The target was the C-terminal domain of a BetI-type transcriptional repressor from Actinomycetes, and the binder was a 93-residue minibinder.

Target sequence: MAAALDTISGETVRDAAGHTVAVDELLRCVVQAWSEVLRNDEVRGPAAEGFEKVRASIADALRRGRAAGAVPAAVDPDRGARVVMGLLHGFLLQRVAFGLTDTTGFADDLRAGLIL

Starting design: RRRRRRRRRRLRRRLRRTKKSKLDALLVFIIIAAMLWDFLLAIFVFDKGGGGGDDDDDDDDDKDDEESMKKALKRIIDKLIKLFKLLEEALDQ

Computed backbone of the complex, before any changes:
Amino acid sequence: MAAALDTISGETVRDAAGHTVAVDELLRCVVQAWSEVLRNDEVRGPAAEGFEKVRASIADALRRGRAAGAVPAAVDPDRGARVVMGLLHGFLLQRVAFGLTDTTGFADDLRAGLIL
Amino acid sequence: RRRRRRRRRRLRRRLRRTKKSKLDALLVFIIIAAMLWDFLLAIFVFDKGGGGGDDDDDDDDDKDDEESMKKALKRIIDKLIKLFKLLEEALDQ
């Protein structure tokens, strides 16, 4: 877990020319892409298809985790997948819009949200 | 008798710790999956959103910046895919 968070939370990614691109610049592009989904019907359809594939993949992972006893039995994997995605996108938006970058306890908060 | 209860408590703690570790790996998997989607969406929008119909000799600077951003997105996606596969193997154990 820590290594993946460090990779994602890393502040720099190198481009092809060796120049450093700040992760926050990439995250701003993500937010702008979601804005385009709202404004462009040609983008919305394919985006919805891709979103559902990711949600289903996460739901399958939650379902396997529940069967293995790692995810509580009360968690609905299909709905829980969207809840976790919503929490992540909310954090992304707060980071991009308001500079709220503290990830301390975020994994613990995700666990608490799933149990609730 | 008391020794057996302590052994059972140690086993329960070990099992609980293993379940917590698997939940942690699952949450990281979910984070990576959601971020991969977000970065792929950004690349998709770049390919669609800019293509108004004048793509031959517009601004070379804008074109270079957009291409540089796409390459950075692809690199972080590659790293996330590698982590995703490692986590998938760990979750299947």
């Amino acid at each position: 877990m820590a290594a993946a968070l460090d990779t994602i939370s890393g502040e720099t990614v190198r481009d092809a020319a060796g120049h450093t691109v700040a992760v926050d610049e990439l995250l701003r592009c993500v937010v702008q892409a979601w804005s385009e989904v709202l404004r462009n019907d040609e983008v919305r359809g394919p985006a919805a298809e891709g979103f559902e594939k990711v949600r289903a993949s996460i739901a399958d992972a939650l379902r396997r985790g529940r069967a293995a006893g790692a995810v509580p039995a009360a968690v609905d994997p299909d709905r829980g997948a969207r809840v976790v995605m919503g929490l992540l996108h909310g954090f992304l938006l707060q980071r991009v819009a308001f500079g709220l970058t503290d990830t301390t306890g975020f994994a613990d908060d995700l666990r608490a949200g799933l149990i609730l | 008798r008391r020794r057996r209860r302590r052994r059972r408590r140690r086993l329960r703690r070990r099992l609980r710790r293993t379940k917590k570790s698997k939940l942690d790996a699952l949450l990281v998997f979910i984070i990576i999956a959601a971020m991969l989607w977000d970065f792929l969406l950004a690349i998709f929008v770049f390919d669609k959103g800019g293509g108004g119909g004048d793509d031959d000799d517009d601004d070379d600077d804008d074109k270079d910046d957009e291409e540089s951003m796409k390459k950075a997105l692809k690199r972080i996606i590659d790293k996330l895919i590698k982590l995703f596969k490692l986590l998938e193997e760990a979750l299947d154990q």

The design met the target with two helices. Helix 1 made most of the contacts. Its nonpolar side chains, among them L26, I30, W37, F39, L41 and F44, lay against a largely nonpolar surface formed by target helices. D38 was the polar exception, hydrogen-bonded to target W34 and H89. Helix 2 added M69, A72, L73 and I76 near target V21 and L26, with polar contacts from S68 to D15, R75 to R14 and D92 to R64.

Every structure here, and every change in binding, was computed; none was checked by experiment. Each step tested one or more replacements on the incumbent, the best design so far.

## Step 1: V28F and F39D

Predicted consequence of V28F with F39D: greatly weakened binding. The incumbent stayed as it was. Both positions are in helix 1. V28 had touched target M1, while F39 had sat among target L26, L27 and V30. The model gave no trustworthy placement for either new side chain, so their contacts can't be described. A likely factor is the negative charge that F39D brought to a nonpolar site, though the pair was not tested separately.

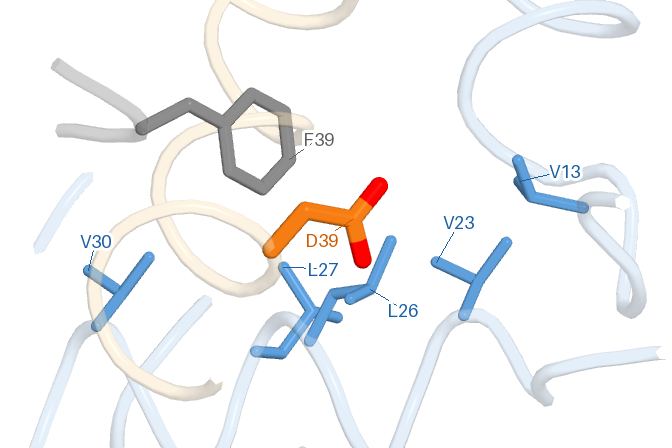
F39D laid onto the earlier design's pose, with the old side chain gray, the new one orange, and target residues including L26, L27 and V30 blue. Each close-up shows one of several predicted models, with close polar atoms joined by dashes; a bond that most other predictions lack is treated as absent in the text.

## Step 2: W37F

Owing to W37F, the modelled complex strengthened, and the variant became the incumbent. In the middle of helix 1, W37 had rested against target W34, A47, G50, F51 and V54. F37 kept all of these except A47. The smaller ring probably suited this site better while remaining aromatic beside W34 and F51. Binder K48 also gained a contact with target V43.

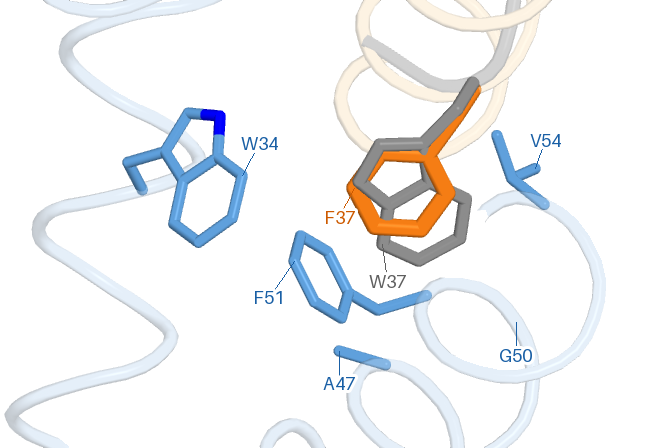
W37F in helix 1, beside target W34, A47, G50, F51 and V54.

## Step 3: L80V

As a variant of the incumbent, L80V was predicted to be a weaker binder of the target, and it was not carried forward. Position 80 is in helix 2, and neither the old leucine nor the new valine held a steady contact with the target. The one recorded loss was elsewhere, where binder D38 no longer lay against target H89. The contacts therefore leave the result largely unexplained.

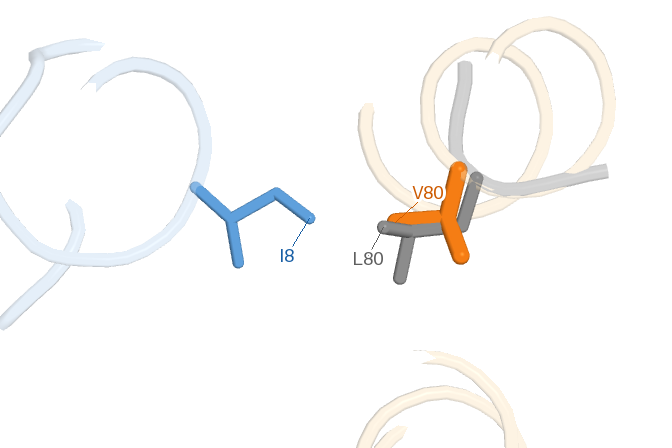
L80V in helix 2, with target I8.

## Step 4: L23A, I30L and D38Y

Engineered into the incumbent, L23A, I30L and D38Y together were predicted to loosen binding to the target, so the incumbent stood. L23 had contacted target R111; A23 made only slight contact with A70. L30 kept I30's neighbors, target I58, L62 and V84. Y38 reached more of the target, adding W34 and L88, but replaced D38's hydrogen bonds to W34 and H89 with one to the backbone of M85. The shortened side chain at 23 may have cost useful contact, but three replacements came together and none can be singled out.

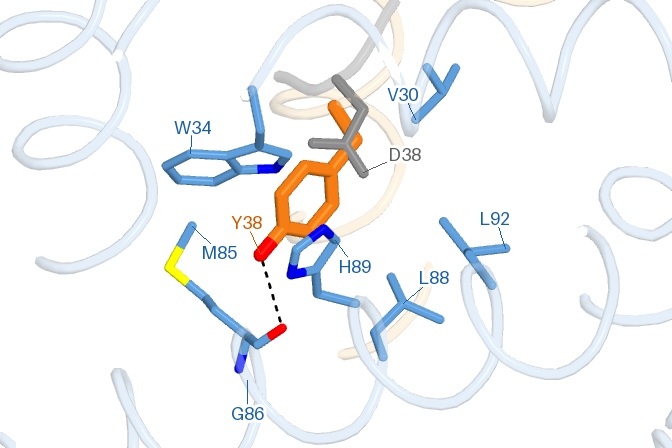
D38Y in helix 1, near target V30, W34, M85, L88 and H89.

## Step 5: K22A, F44L and F46Y

Predicted consequence of K22A, F44L and F46Y: essentially preserved binding. With no gain, the incumbent was kept. K22 had only grazed target A68 and A70, and A22 kept a trace of the A70 contact. L44 held on to target V43 and P46 and added A47. Y46 touched C29 more lightly than F46 had. Leucine probably served at 44 because that site needs a nonpolar side chain more than an aromatic one.

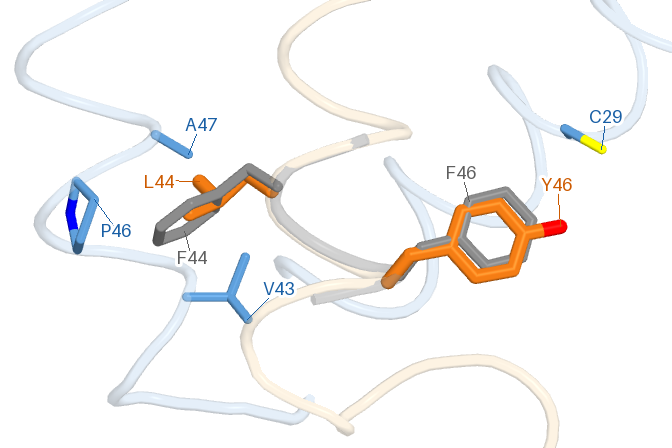
F44L and F46Y near the end of helix 1, with target C29, V43, P46 and A47.

## Step 6: D38F and F46W

Owing to D38F and F46W, the modelled complex weakened greatly, and neither replacement was kept. F38 lay against target V30, L88, H89 and L92, a wider nonpolar contact than D38 had made, but the hydrogen bonds to W34 and H89 were gone. W46 still met C29, as F46 had. Losing D38's polar bonds is a plausible reason, although the larger ring at 46 may have contributed.

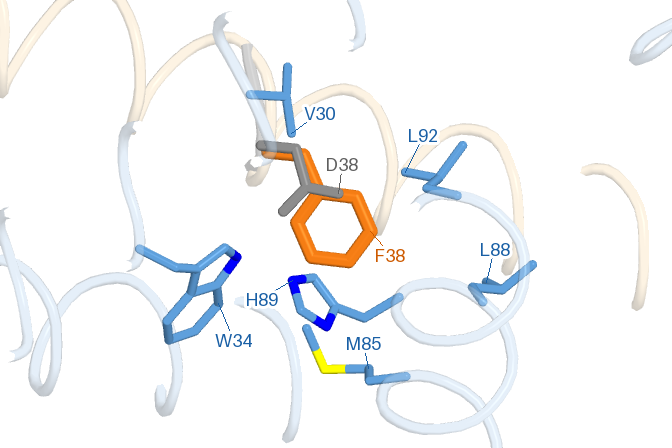
D38F in helix 1, among target V30, W34, L88, H89 and L92.

## Step 7: A34V and M69L

As a variant of the incumbent, the design with A34V and M69L was predicted to be a stronger binder of the target, and it became the new incumbent. In helix 1, A34 had made only faint contact with target V54 and L88; V34 settled against M85, L88 and H89. In helix 2, M69 had spanned V21, E25, L26 and C29, whereas L69 kept only C29. The extra nonpolar bulk at 34 may have helped, but the two replacements were not separated.

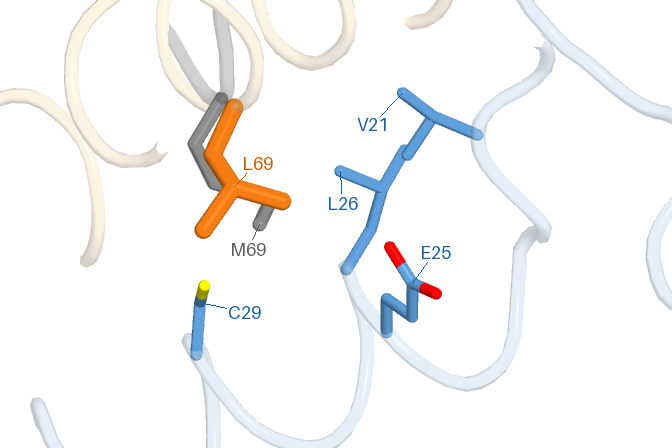
M69L in helix 2, facing target V21, E25, L26 and C29.

## Step 8: L26Y and D38L

Engineered into the incumbent, L26Y and D38L were predicted to loosen binding to the target, and the incumbent remained. L26 had nestled against target A61 and L62; Y26 kept A61 but shifted toward R64, G65 and A70. L38 touched V30, W34 and H89 without D38's hydrogen bonds. Nearby, binder L23 lost R111, L27 lost L110 and A33 lost I58. Leucine cannot replace the hydrogen bonds of aspartate, which may explain part of the result.

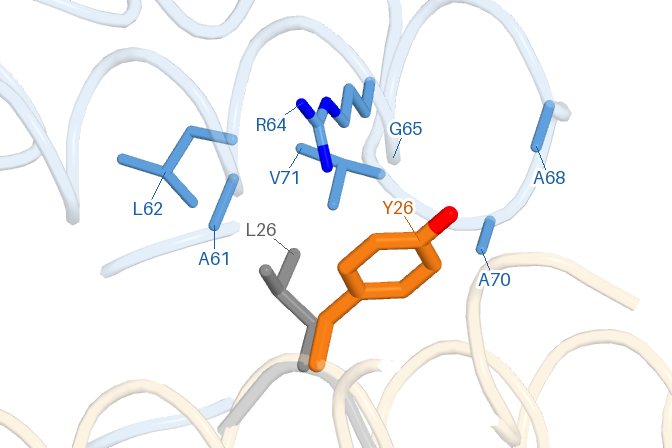
L26Y in helix 1, with target A61, L62, R64, G65 and A70.

## Step 9: L27V and F46L

Predicted consequence of L27V with F46L: strengthened binding. Both replacements were carried forward. L27 had reached target M1, L110, R111 and L114; the shorter V27 met A107 and L110. L46 contacted C29, just as F46 had. Binder I31 gained L110, while I30 lost L62. Position 27 thus touched fewer residues in a better-ranked design, and the contacts don't clearly show why.

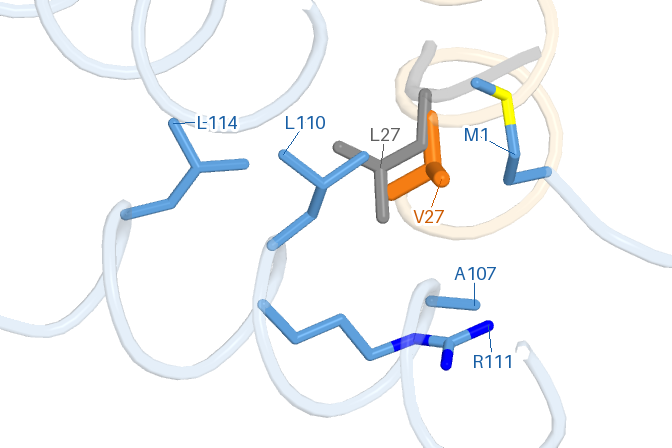
L27V in helix 1, near target M1, A107, L110, R111 and L114.

## Step 10: L23E and V27F

Owing to L23E and V27F, the modelled complex stayed about as strong as before, and the incumbent was retained. E23 gave up L23's contact with target R111 and moved to A70. F27 met L110 and R111 in place of V27's A107 and L110. Binder D24 lost its salt bridge with R111, and I31 lost L110. The larger nonpolar surface of F27 may have offset some of these losses.

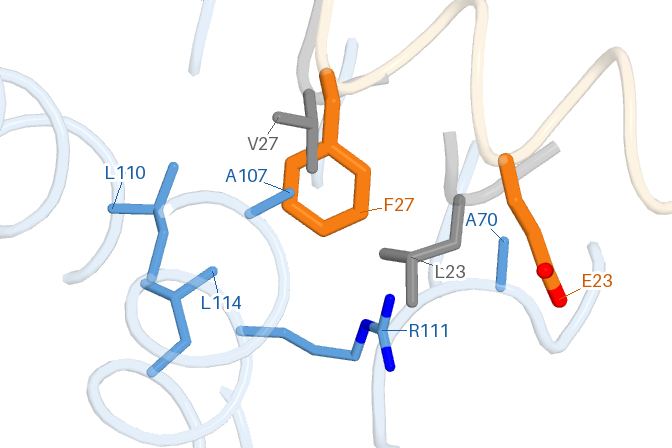
V27F and L23E in helix 1, with target A70, A107, L110 and R111.

## Step 11: L46F and S68K

As a variant of the incumbent, the design with L46F and S68K was predicted to be about as effective a binder of the target, so it did not take over. F46 kept the contact with target C29. In helix 2, S68 had lightly touched D15 and V21; K68 did the same and also brushed H19. Leucine and phenylalanine are both nonpolar, which probably lets either serve at 46.

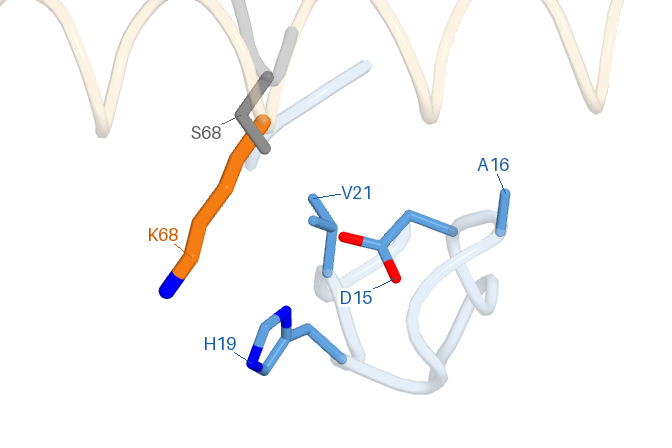
S68K in helix 2, near target D15, H19 and V21.

## Step 12: I30N and L80A

Engineered into the incumbent, I30N and L80A were predicted to loosen binding to the target, and both were dropped. N30 stayed near target I58 and V84, where I30 had been. L80, which in this incumbent touched I8, became an alanine with no steady contact. Binder D24 also lost its salt bridge with R111. A polar amide is a poor match for nonpolar I58 and V84, a probable cause alongside the lost contact at 80.

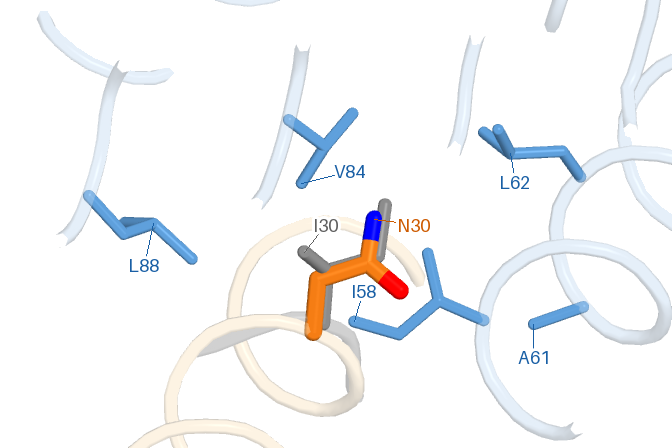
I30N in helix 1, with target I58, L62 and V84.

## Step 13: K22R, L23F and I31R

Predicted consequence of K22R, L23F and I31R: strengthened binding. The variant became the incumbent. R22 made fuller contact with target A68 and A70 than K22 had. F23 kept R111 and added V71, A107 and L110. R31 gave up M1 and L110 but kept L88 and formed a hydrogen bond to T103. One drawback was binder D24 coming close to target D108, which carries the same charge. The wider nonpolar contact of F23 is a likely contributor, though the three replacements arrived together.

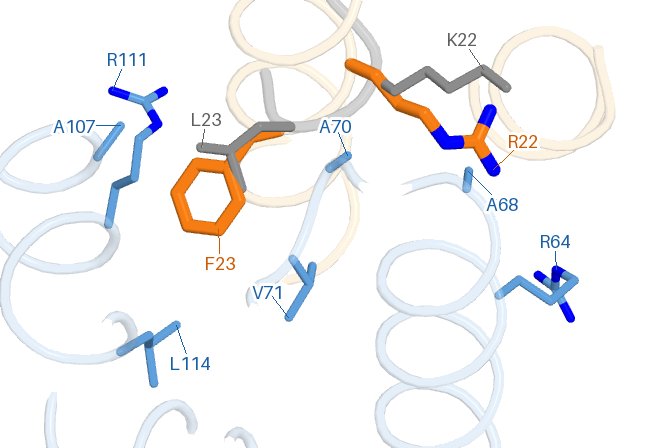
L23F and K22R in helix 1, beside target A68, A70, V71, A107 and R111.

## Step 14: D65K

Owing to D65K, the modelled complex held about as well as before, and the incumbent was left unchanged. D65, at the start of helix 2, had no steady contact with the target. K65 formed a salt bridge with target E25. Opposite charges attract, but water also stabilizes exposed charges, so the net gain may have been small.

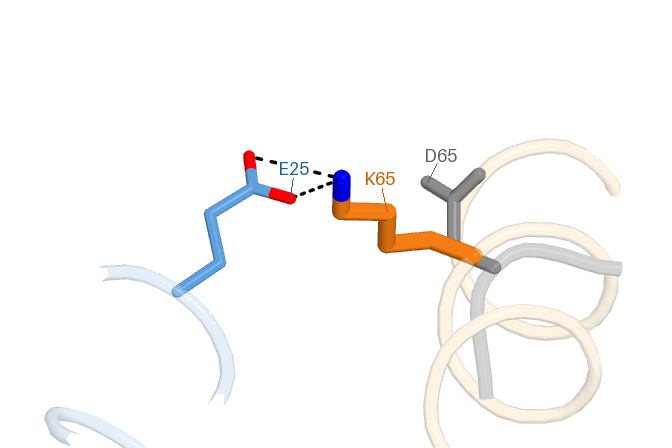
D65K in helix 2, with target E25.

## Step 15: K48R, L73S and E88D

As a variant of the incumbent, the design with K48R, L73S and E88D was predicted to be a weaker binder of the target, and it was set aside. R48 formed a salt bridge with target E42, and D88 formed one with R64. S73, however, made only slight contact with L26, where L73 had rested firmly. The loss of nonpolar contact at 73 may have outweighed the new charge pairs, though no replacement was tested alone.

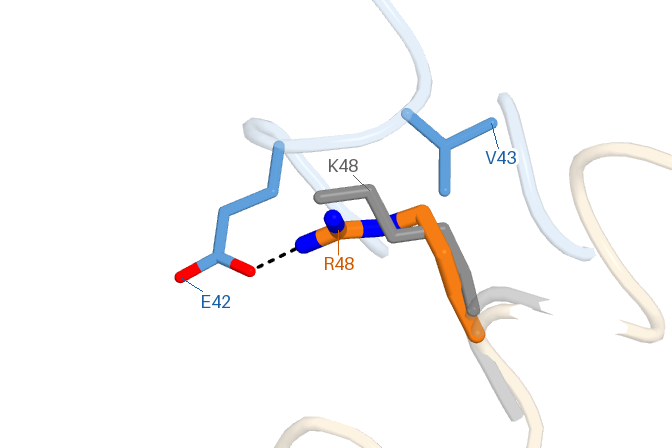
K48R at the end of helix 1, near target E42 and V43.

## Step 16: K71S and I76L

Engineered into the incumbent, K71S and I76L were predicted to preserve binding to the target, and the incumbent stayed in place. S71 kept K71's contact with target D15, added A16 and formed a hydrogen bond to the A16 backbone. L76 exchanged I76's neighbors, I8 and L26, for V13. Gains and losses were mixed, which fits the small net effect.

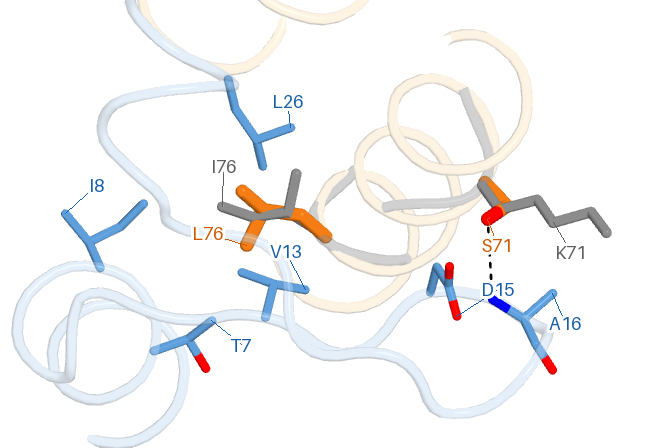
I76L and K71S in helix 2, with target I8, V13, D15, A16 and L26.

## The final design

The best design overall was the incumbent from step 13. It carried K22R, L23F, L27V, I31R, A34V, W37F, F46L and M69L, and was predicted to bind far better than the starting design.

Final design: RRRRRRRRRRLRRRLRRTKKSRFDALVVFIRIAVMLFDFLLAIFVLDKGGGGGDDDDDDDDDKDDEESLKKALKRIIDKLIKLFKLLEEALDQ

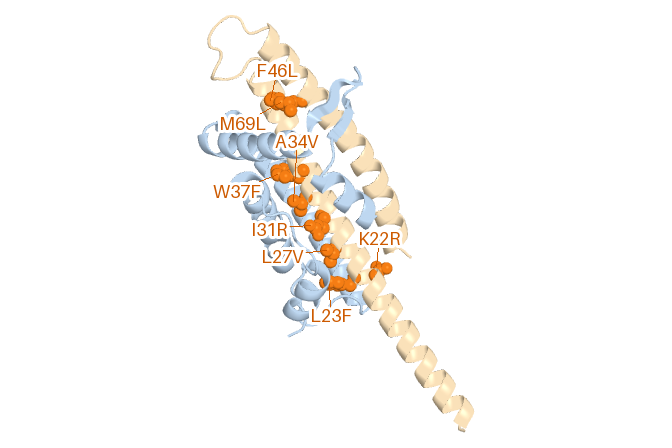
The whole final complex, with the target pale blue, the binder pale orange, and the side chains that differ from the start shown as orange spheres.

## What this target wants from a binder

The predictions favor a long helix 1 with a nonpolar face. Position 37 gives the clearest lesson, because W37F was tested alone: phenylalanine was preferred to tryptophan beside target W34, G50, F51 and V54. Nonpolar side chains also look suitable at 30, 34, 39 and 44. At 46, leucine and phenylalanine both seem to serve against C29. Phenylalanine at 23 and valine at 27 belong to the best design, but each arrived with other replacements.

Position 38 appears to want aspartate, which bonds to target W34 and H89. Tyrosine, phenylalanine and leucine there all appeared in weaker variants, though never alone. On helix 2, the predictions favor keeping leucine at 80, since valine alone weakened binding, and probably at 73. Position 65 tolerated a change of charge.

What to avoid, with the doubt that combined replacements leave, is a charged or polar side chain in the nonpolar stretch around 30 and 39, or the loss of D38's hydrogen bonds for the sake of more nonpolar contact. New salt bridges at the edge were not enough to improve the predicted binding.